# Design review: an antibody Fv against a DUF3024 protein

The target is a DUF3024 domain-containing protein from Pseudonocardia thermophila, and the sequence used may be a single domain of it.

Target sequence: MSMVLAEEVRRRVAQWCAAQVSGVERRHRQVGYTVRGEVVTIADRRAPRYPELSTSWTSEPLVQLRLEDPAAGRWVAYRPGAEEGTWEPAGRSGEDPVALLDDVLAATR

Starting design: VH: QVQLQESGPGLVKPSQTLSLTCTVSAYSITSIGLWNWIRQHPGKGLEWIGYIVENGKTAYNPSLKSRVTISRDTSKNQFSLKLSSVTAADTAVYYCARFREYPSGLSWGQGTTLTVSS VL: DIQMTQSPSSLSASVGDRVTITCRASQNIDNDLAWYQQKPGKVPKPLIYSAYSLESGVPSRFSGSGSGTDFTLTISSLQPEDVATYFCHQDYSPLFTFGAGTKLELK

Folding the sequences together gives this model.
């Protein structure tokens, strides 16, 4: 049985990301997502501060959602770990991944 | 959290080349950031020496530029300072530090004292 | 090359006093100014970034203000543990510069 991220979930995550940044602000900042199987990673991306040094946007990981119980539709949230590229449980889960994003990020503000 | 540790000889004679190494842990030096050397003369303020960018480009304090080289060894996760033709005026505590762009700011190493004694 | 003029170079104040320390940039640097605290024998510690944003864990008695060329660090009620040298740092230009520092002592 193949498990892939449902198109509606992807669409709702994309809309949620776009809503985090105003139209004017998008020149310099965006909230992006990537999907690998049943894992969604959210990142804060920023334009280079010194364009004369680098044209690459920065990407700071914010939260990762994993569909850990597909039958129940349960997503589990993770926050960036102490070491670069690692993840640790955020202590939050739920059936609506977009509501979970709001919940996790509100708690970290 | 990035961790930085300076190492070097402690004492250098005038006219020699000072060489310091910063060992970085918990974070890759190829990650976004500016990897700085900064020094503090006895009883004085902080002086920015230069940095190496994660893409390998460098920038240097114009007052030191002719004597400074900053380089890196990505396989060891280290970056280094060479300062040529030192004099007693180069005696200072030398720090390595990472500048992150968002939120902006420096994360400092532990500092190492370098004395130039004739 | 952006010069940062920090004043005063030193000051003494009593516990509970309101303390202000200033930095002036030789040109507009928007709000791209940070403040660092260095206690004797210690490494510099971040206090404020972007002129007025408090670093995590910094007591609320510290505040920053200003934009453009004139910036101020304020300690609303001086505590004994605030004895330190304070530095401003401009990160507007990729050629970084620091203020000369302000040594704060208890009277």
């Amino acid at each position: 049985m193949s498990m892939v991220l449902a198109e509606e979930v992807r669409r709702r995550v994309a809309q949620w990301c776009a809503a985090q940044v105003s139209g004017v602000e998008r020149r310099h900042r965006q909230v992006g997502y990537t999907v690998r199987g049943e894992v969604v990673t959210i990142a804060d991306r920023r334009a280079p501060r010194y364009p004369e040094l680098s044209t690459s946007w920065t990407s700071e990981p914010l939260v990762q959602l994993r569909l850990e119980d597909p039958a129940a539709g349960r997503w589990v949230a993770y926050r960036p770990g102490a070491e670069e590229g690692t993840w640790e449980p955020a202590g939050r889960s739920g059936e609506d991944p977009v509501a979970l994003l709001d919940d996790v990020l509100a708690a970290t503000r | 959290q990035v961790q930085l540790q300076e190492s070097g000889p402690g004492l250098v004679k005038p006219s020699q080349t000072l060489s310091l190494t910063c060992t970085v842990s918990a974070y890759s030096i190829t990650s976004i950031g500016l990897w700085n050397w900064i020094r503090q003369h006895p009883g004085k303020g902080l002086e920015w020496i230069g940095y190496i960018v994660e893409n390998g480009k460098t920038a240097y304090n114009p007052s030191l530029k002719s004597r400074v080289t900053i380089s890196r060894d990505t396989s060891k996760n280290q970056f280094s300072l060479k300062l040529s033709s030192v004099t007693a005026a180069d005696t200072a505590v030398y720090y390595c530090a990472r500048f992150r762009e968002y939120p902006s700011g420096l994360s400092w190493g532990q500092g190492t004292t370098l004395t130039v004694s004739s | 090359d952006i010069q940062m003029t920090q004043s005063p170079s030193s000051l003494s104040a009593s516990v509970g006093d309101r303390v202000t320390i200033t930095c002036r940039a030789s040109q507009n640097i928007d709000n791209d100014l940070a403040w660092y605290q260095q206690k004797p024998g210690k490494v510099p510690k971040p206090l404020i970034y972007s002129a007025y944003s408090l670093e995590s864990g910094v007591p609320s008695r510290f505040s920053g203000s200003g934009s453009g060329t004139d910036f101020t660090l304020t300690i609303s009620s001086l505590q004994p543990e605030d004895v330190a040298t304070y530095f401003c740092h401009q990160d507007y230009s990729p050629l970084f510069t620091f203020g000369a520092g302000t040594k704060l002592e208890l009277k």

The site combines strand residues D44, R46, T58, E60 and L62 with two loop regions. One carries R49, Y50, E52, L53, S54, S56 and W57, and the other carries A82, E83 and E84.

Binder residues are marked VH or VL, and unmarked residues belong to the target. Numbering is sequential along each chain and follows no antibody scheme. All structures and outcomes are computed, and none has been checked by experiment.

## 1. VH 99 and VL 94

With F to V at VH position 99 and P to K at VL position 94, the binder ends up with far worse predicted binding. In the starting design, VH F99 in CDR-H3 rests against R49 and Y50, and VL P94 in CDR-L3 against Y50, E52 and L53. The variant cannot be placed reliably, so its contacts are unknown, and neither mutation can be blamed alone. Both are dropped.

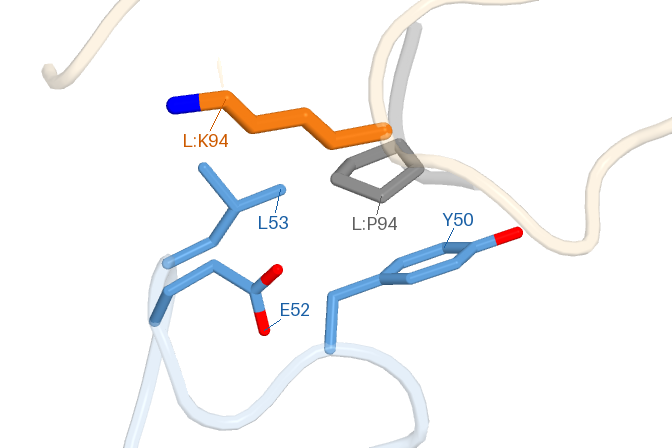
P (gray) to K (orange) at VL position 94, with target Y50, E52 and L53 (blue) and the variant laid onto the earlier pose. These views use one predicted model apiece and draw its polar contacts as dashes; the text counts only contacts that most of the models share.

## 2. VH 51 and VL 32

The thing to know about Y to F at VH position 51 with D to V at VL position 32 is that the pair leaves the predicted interaction about the same. In CDR-H2, VH F51 still meets L53 without the hydroxyl. In CDR-L1, VL V32 gives up a salt bridge to R49 and only grazes it, which suggests the bridge is dispensable here. Neither mutation is kept.

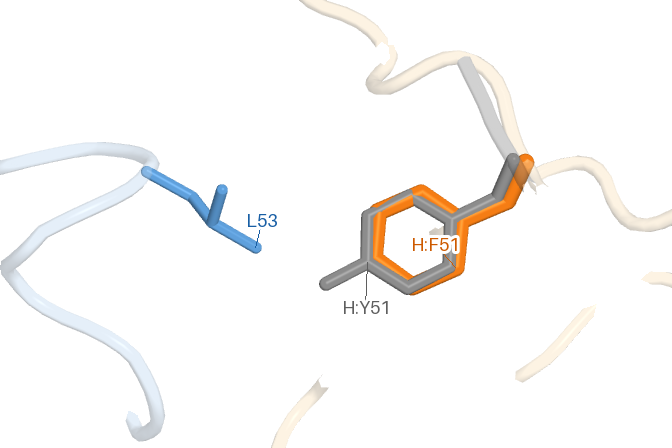
Y to F at VH position 51, beside target L53.

## 3. VH 27

The variant with Y to F at VH position 27 should bind about as well as the starting design, according to the prediction. Either ring at this CDR-H1 position lies against E84, so the hydroxyl appears to add little. The tyrosine stays.

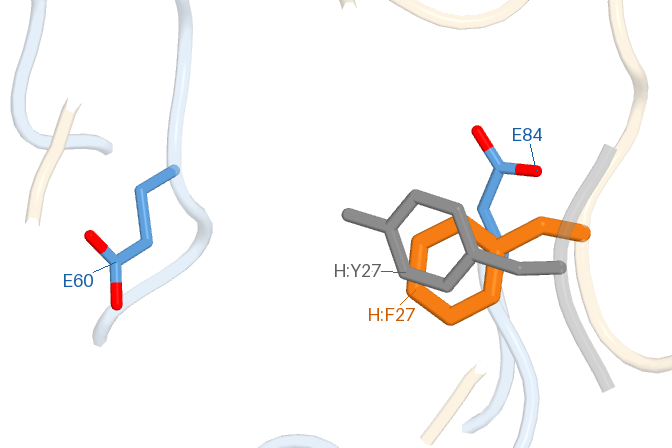
Y to F at VH position 27, with target E60 and E84.

## 4. VH 27 and VL 91

As for Y to K at VH position 27 with D to T at VL position 91, predicted binding ends up worse. The mutations remove the ring beside E84 and a CDR-L3 aspartate that forms a salt bridge with R49 and hydrogen bonds through its backbone to R49 and Y50. No dependable pose emerges to show what the replacements do, and both are discarded.

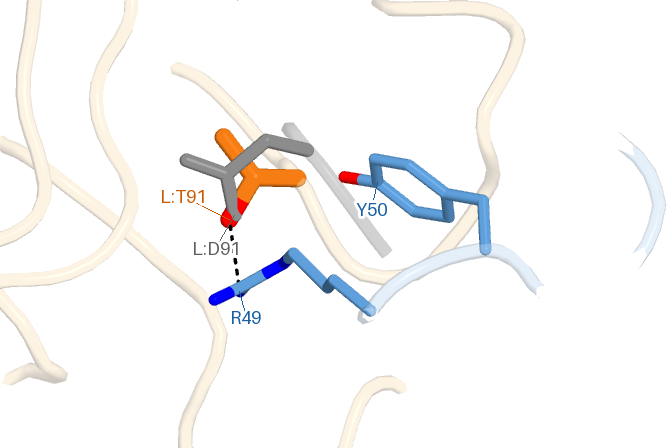
D to T at VL position 91, with target R49 and Y50.

## 5. VH 34

Changing L to M at VH position 34 leaves the modelled interaction about as strong as before. The CDR-H1 leucine touches Y50 and L53, while the more flexible methionine retains only Y50. Reaching L53 from here therefore seems unnecessary. The starting design remains the best so far.

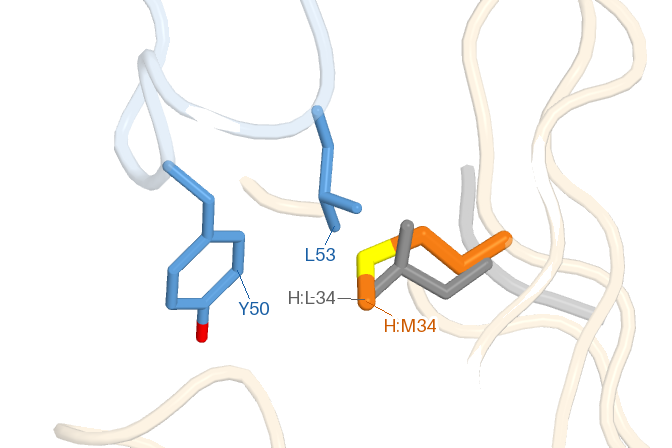
L to M at VH position 34, with target Y50 and L53.

## 6. VH 104 and VL 93

The variant with S to F at VH position 104 and S to M at VL position 93 is expected to bind less tightly than the best design so far. In CDR-H3, VH F104 presses against R49, which the serine only brushed. In CDR-L3, VL M93 stays at the edge of Y50. Meanwhile VH F99 loses R49 and VL P94 loses L53, so the added bulk may disturb neighbouring contacts. Both serines stay.

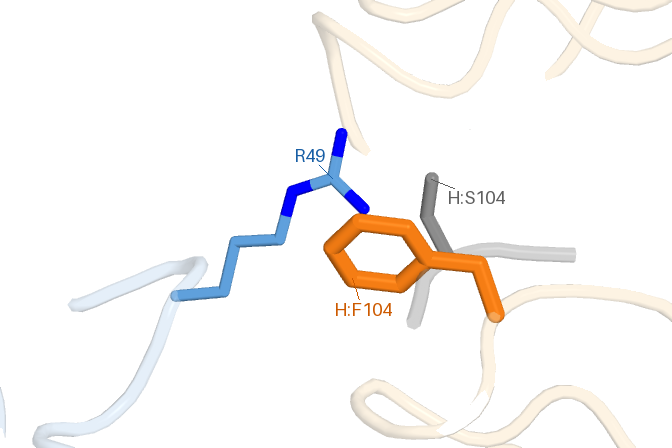
S to F at VH position 104, beside target R49.

## 7. VH 33

With G to H at VH position 33, the binder ends up with better predicted binding. The CDR-H1 glycine has no consistent target contact, whereas histidine just reaches E60, a suitable partner for a hydrogen bond donor. VH E54 also gains a hydrogen bond to S54, although some contacts with E52 and L53 disappear. Since the touch on E60 is so light, part of the benefit may come from a change in loop shape. VH H33 is carried forward.

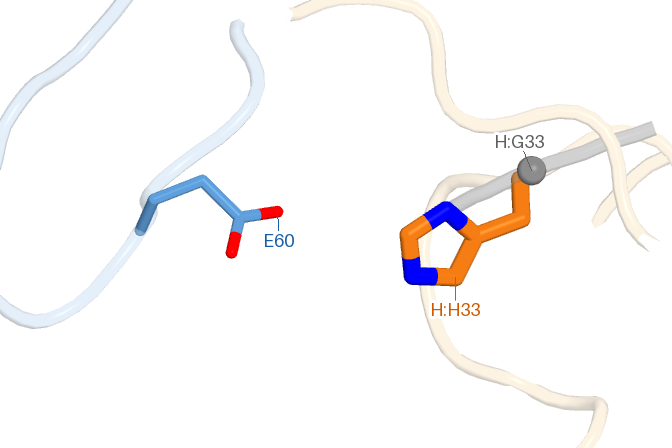
G to H at VH position 33, beside target E60.

## 8. VH 26 and VL 96

The thing to know about A to L at VH position 26 with F to W at VL position 96 is that the pair strengthens the predicted interaction. In CDR-H1, VH L26 keeps alanine's contact with E83 and its backbone hydrogen bond to E84. In CDR-L3, VL W96 turns a glancing contact with Y50 into a hydrogen bond, which its indole NH makes possible.

Elsewhere, VH H33 now hydrogen bonds to E60, and Y50 meets VH Y51 in place of VH L34 and VH F99. The share of each mutation is unknown, and both are carried forward.

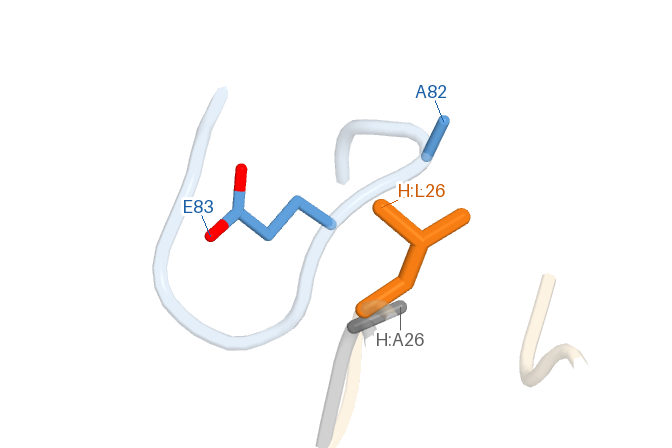
A to L at VH position 26, with target A82 and E83.

## 9. VH 102

The variant with Y to F at VH position 102 is predicted to bind about as well as the best design so far. Both CDR-H3 rings lie across D44, R46 and L62, which suggests that this strand surface has little need of the hydroxyl. The tyrosine is retained.

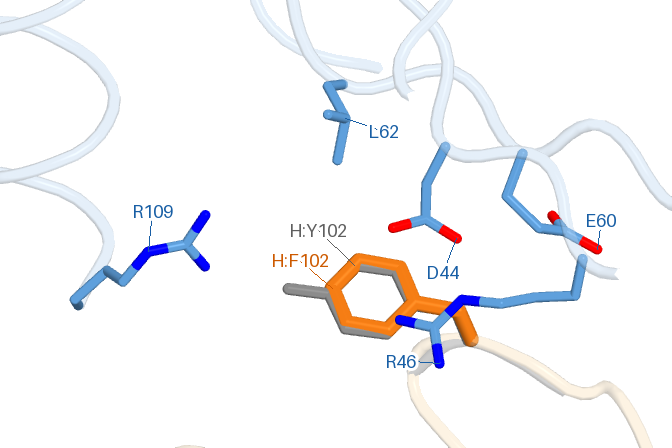
Y to F at VH position 102, with target D44, R46, E60, L62 and R109.

## 10. VL 91 and VL 94

As for D to L at VL position 91 with P to K at VL position 94, predicted binding ends up better. VL L91 trades the salt bridge with R49 for packing against it and keeps the backbone hydrogen bond to Y50. VL K94 spans Y50, E52 and L53, where proline by now meets only Y50. VH R100 also gains a salt bridge with E60.

Broader coverage of the target loop may outweigh the lost charge pair, though the two mutations are not separated. VL K94 also appears in variant 1, so it is evidently tolerable with different neighbours. Both mutations are carried forward.

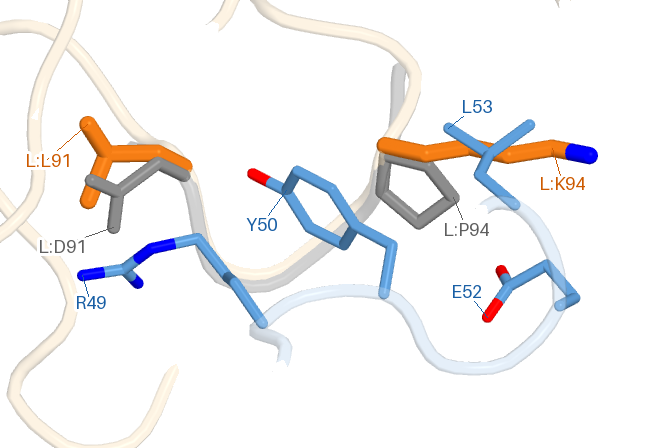
P to K at VL position 94 and D to L at VL position 91, with target R49, Y50, E52 and L53.

## 11. VH 34 and VL 91

Combining L to Y at VH position 34 with L to F at VL position 91 weakens the predicted interaction. VH Y34 makes fuller contact with Y50, VL F91 keeps leucine's contacts, and VL K94 gains a salt bridge with E52. However, VH Y51 loses Y50 and VH Y102 loses E60. The added rings may crowd the space around Y50, and neither is kept.

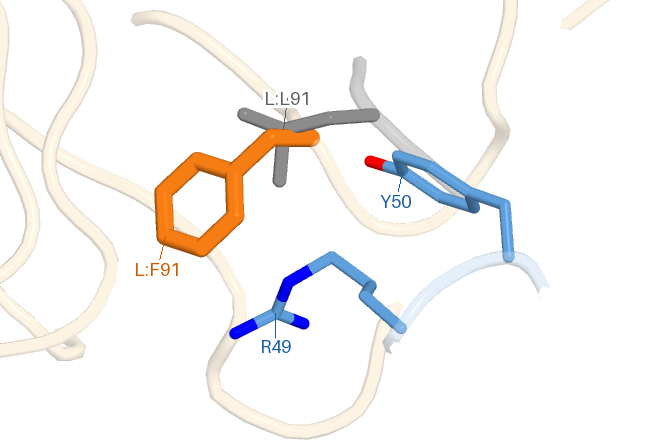
L to F at VL position 91, with target R49 and Y50.

## 12. VH 26 and VH 34

The variant with L to A at VH position 26 and L to P at VH position 34 is expected to bind far less tightly than the best design so far. VH A26 preserves the contacts with E83 and E84, while VH P34 loses leucine's faint touch on Y50. The salt bridge to E60 shifts from VH R100 to VH R98. Proline restricts the backbone and could distort CDR-H1, but it is not tested alone. Both leucines stay.

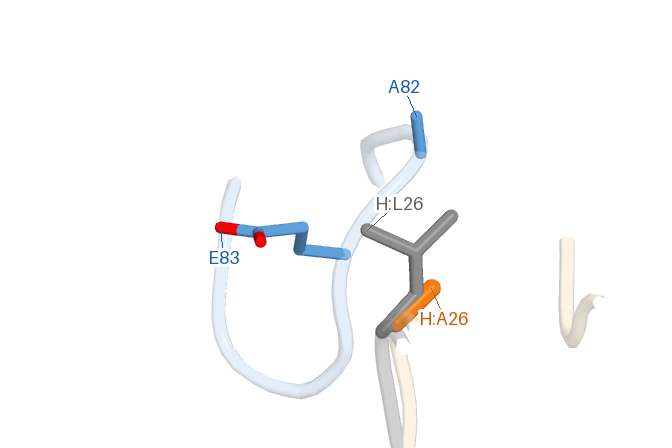
L to A at VH position 26, with target A82 and E83.

## 13. VH 32

With I to V at VH position 32, predicted binding ends up about where it was. Both residues at this CDR-H1 position sit against S56 and T58, and VH E54 gains a hydrogen bond to S56. Valine shares isoleucine's branching next to the backbone and seems large enough for the job. The isoleucine is retained.

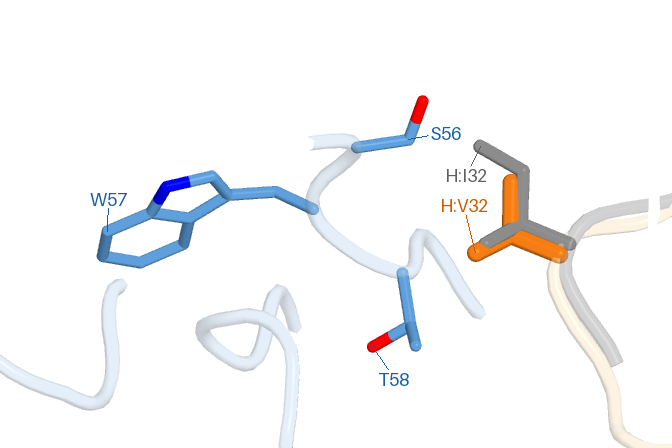
I to V at VH position 32, with target S56, W57 and T58.

## 14. VH 99

The thing to know about F to E at VH position 99 is that it greatly weakens the predicted interaction. Phenylalanine now only skims R49, and glutamate does the same without forming a salt bridge. VH Y102, however, loses E60 and L62.

The ring may support the shape of CDR-H3 in a way that a charged side chain cannot. That reading also fits variant 1, which includes the smaller valine here. VH F99 stays.

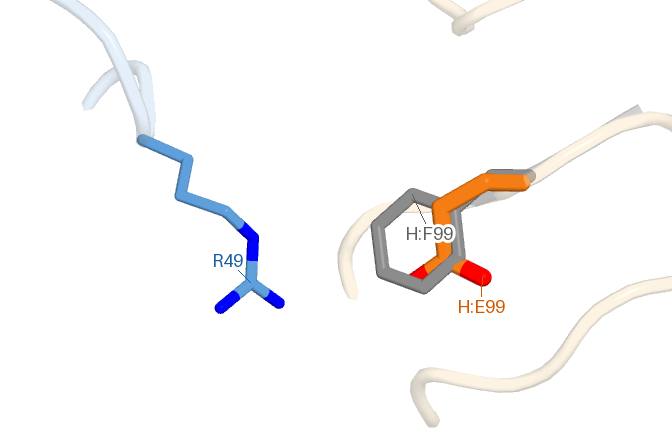
F to E at VH position 99, beside target R49.

## 15. VH 51

The variant with Y to L at VH position 51 should, by prediction, bind about as well as the best design so far. Tyrosine lies against Y50 and L53, while leucine scarcely reaches L53. VH V53 and VH A59 pick up contact with L53, which may compensate. The salt bridge from VH R100 to E60 also disappears without a clear net cost. The mutation is not kept.

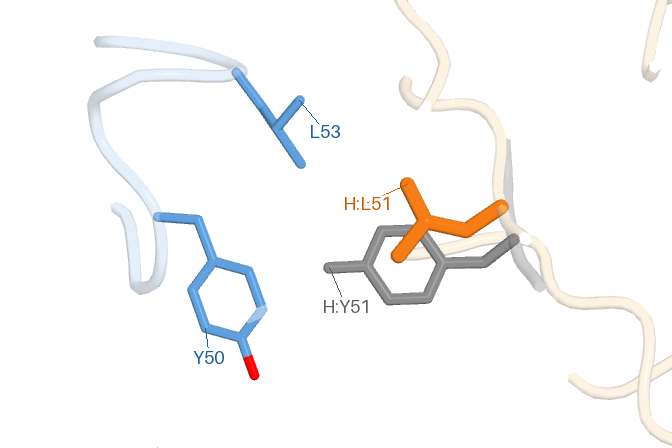
Y to L at VH position 51, with target Y50 and L53.

## 16. VH 57 and VH 102

As for K to I at VH position 57 with Y to L at VH position 102, predicted binding ends up worse. In CDR-H2, VH I57 meets L53 as lysine does. VH L102 keeps D44 and E60 but gives up R46 and L62, and neighbouring VH E101 loses its packing against R46 and R49. A flat ring may cover these strands better, although a cost from VH I57 cannot be excluded. Both mutations are dropped.

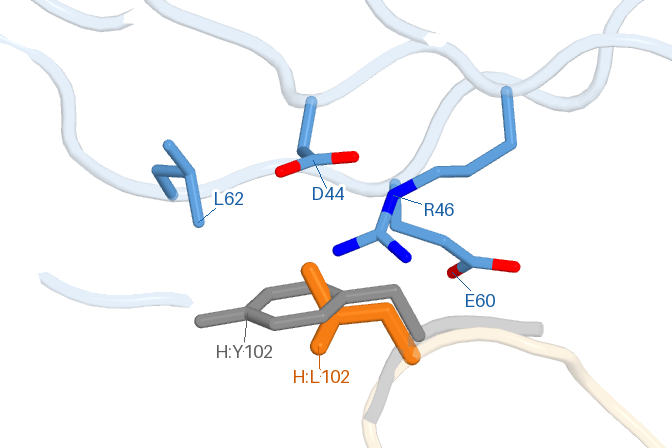
Y to L at VH position 102, with target D44, R46, E60 and L62.

## 17. VH 32 and VH 54

Pairing I to L at VH position 32 with E to N at VH position 54 sharply weakens the predicted interaction. Beforehand, VH I32 rests on S56 and T58, and VH E54 in CDR-H2 hydrogen bonds to S54. Altered branching or a shorter, neutral side chain could upset this fit, but the pose is too uncertain for contacts to explain the result. Neither mutation is kept.

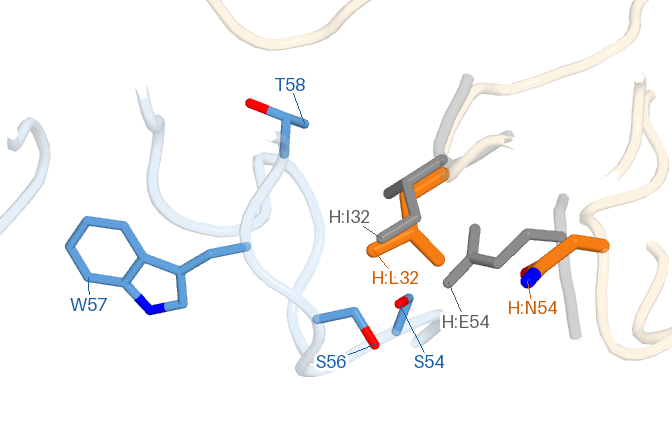
I to L at VH position 32 and E to N at VH position 54, laid onto the earlier pose with target S54, S56, W57 and T58.

## The resulting design

The best design overall is variant 10, which has a confidently modelled interface and far better predicted binding than the start. In VH it carries A to L at position 26 and G to H at position 33. In VL it carries D to L at position 91, P to K at position 94 and F to W at position 96.

Final design: VH: QVQLQESGPGLVKPSQTLSLTCTVSLYSITSIHLWNWIRQHPGKGLEWIGYIVENGKTAYNPSLKSRVTISRDTSKNQFSLKLSSVTAADTAVYYCARFREYPSGLSWGQGTTLTVSS VL: DIQMTQSPSSLSASVGDRVTITCRASQNIDNDLAWYQQKPGKVPKPLIYSAYSLESGVPSRFSGSGSGTDFTLTISSLQPEDVATYFCHQLYSKLWTFGAGTKLELK

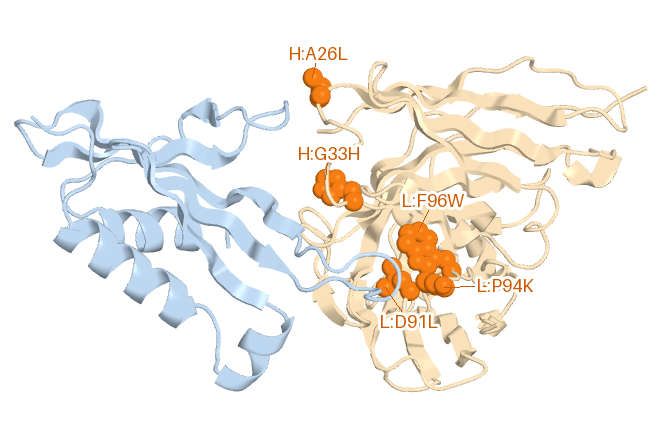
The final complex, with the target pale blue, the binder pale orange and side chains that differ from the start as orange spheres.

## What this target wants from a binder

Around R49, Y50 and L53, the predictions favor packing combined with hydrogen bonds to Y50. Aliphatic VL L91, long VL K94 and the indole of VL W96 supply this, although each arrives as part of a pair. VH E101 and VL D32 offer acidic partners for R49.

On the strands, they favor histidine at VH position 33 facing E60, the only gain traced to a single mutation, with VH R100 also meeting that acid. Either tyrosine or phenylalanine suits VH position 102, and either isoleucine or valine suits VH position 32. VH E54 hydrogen bonds to nearby S54. The loop from A82 to E84 is held largely through the backbone of VH Q1, VH L26 and VH S28, helped by VH S31 and a ring at VH position 27.

The predictions favor keeping VH F99 despite its slight target contact, and glutamate there is the clearest thing to avoid. Paired mutations also argue against proline at VH position 34, extra rings at VH 34 and VL 91 together, added bulk at VH 104 and VL 93 together, and leucine at VH 32 with asparagine at VH 54, though none of these pairs isolates the cause.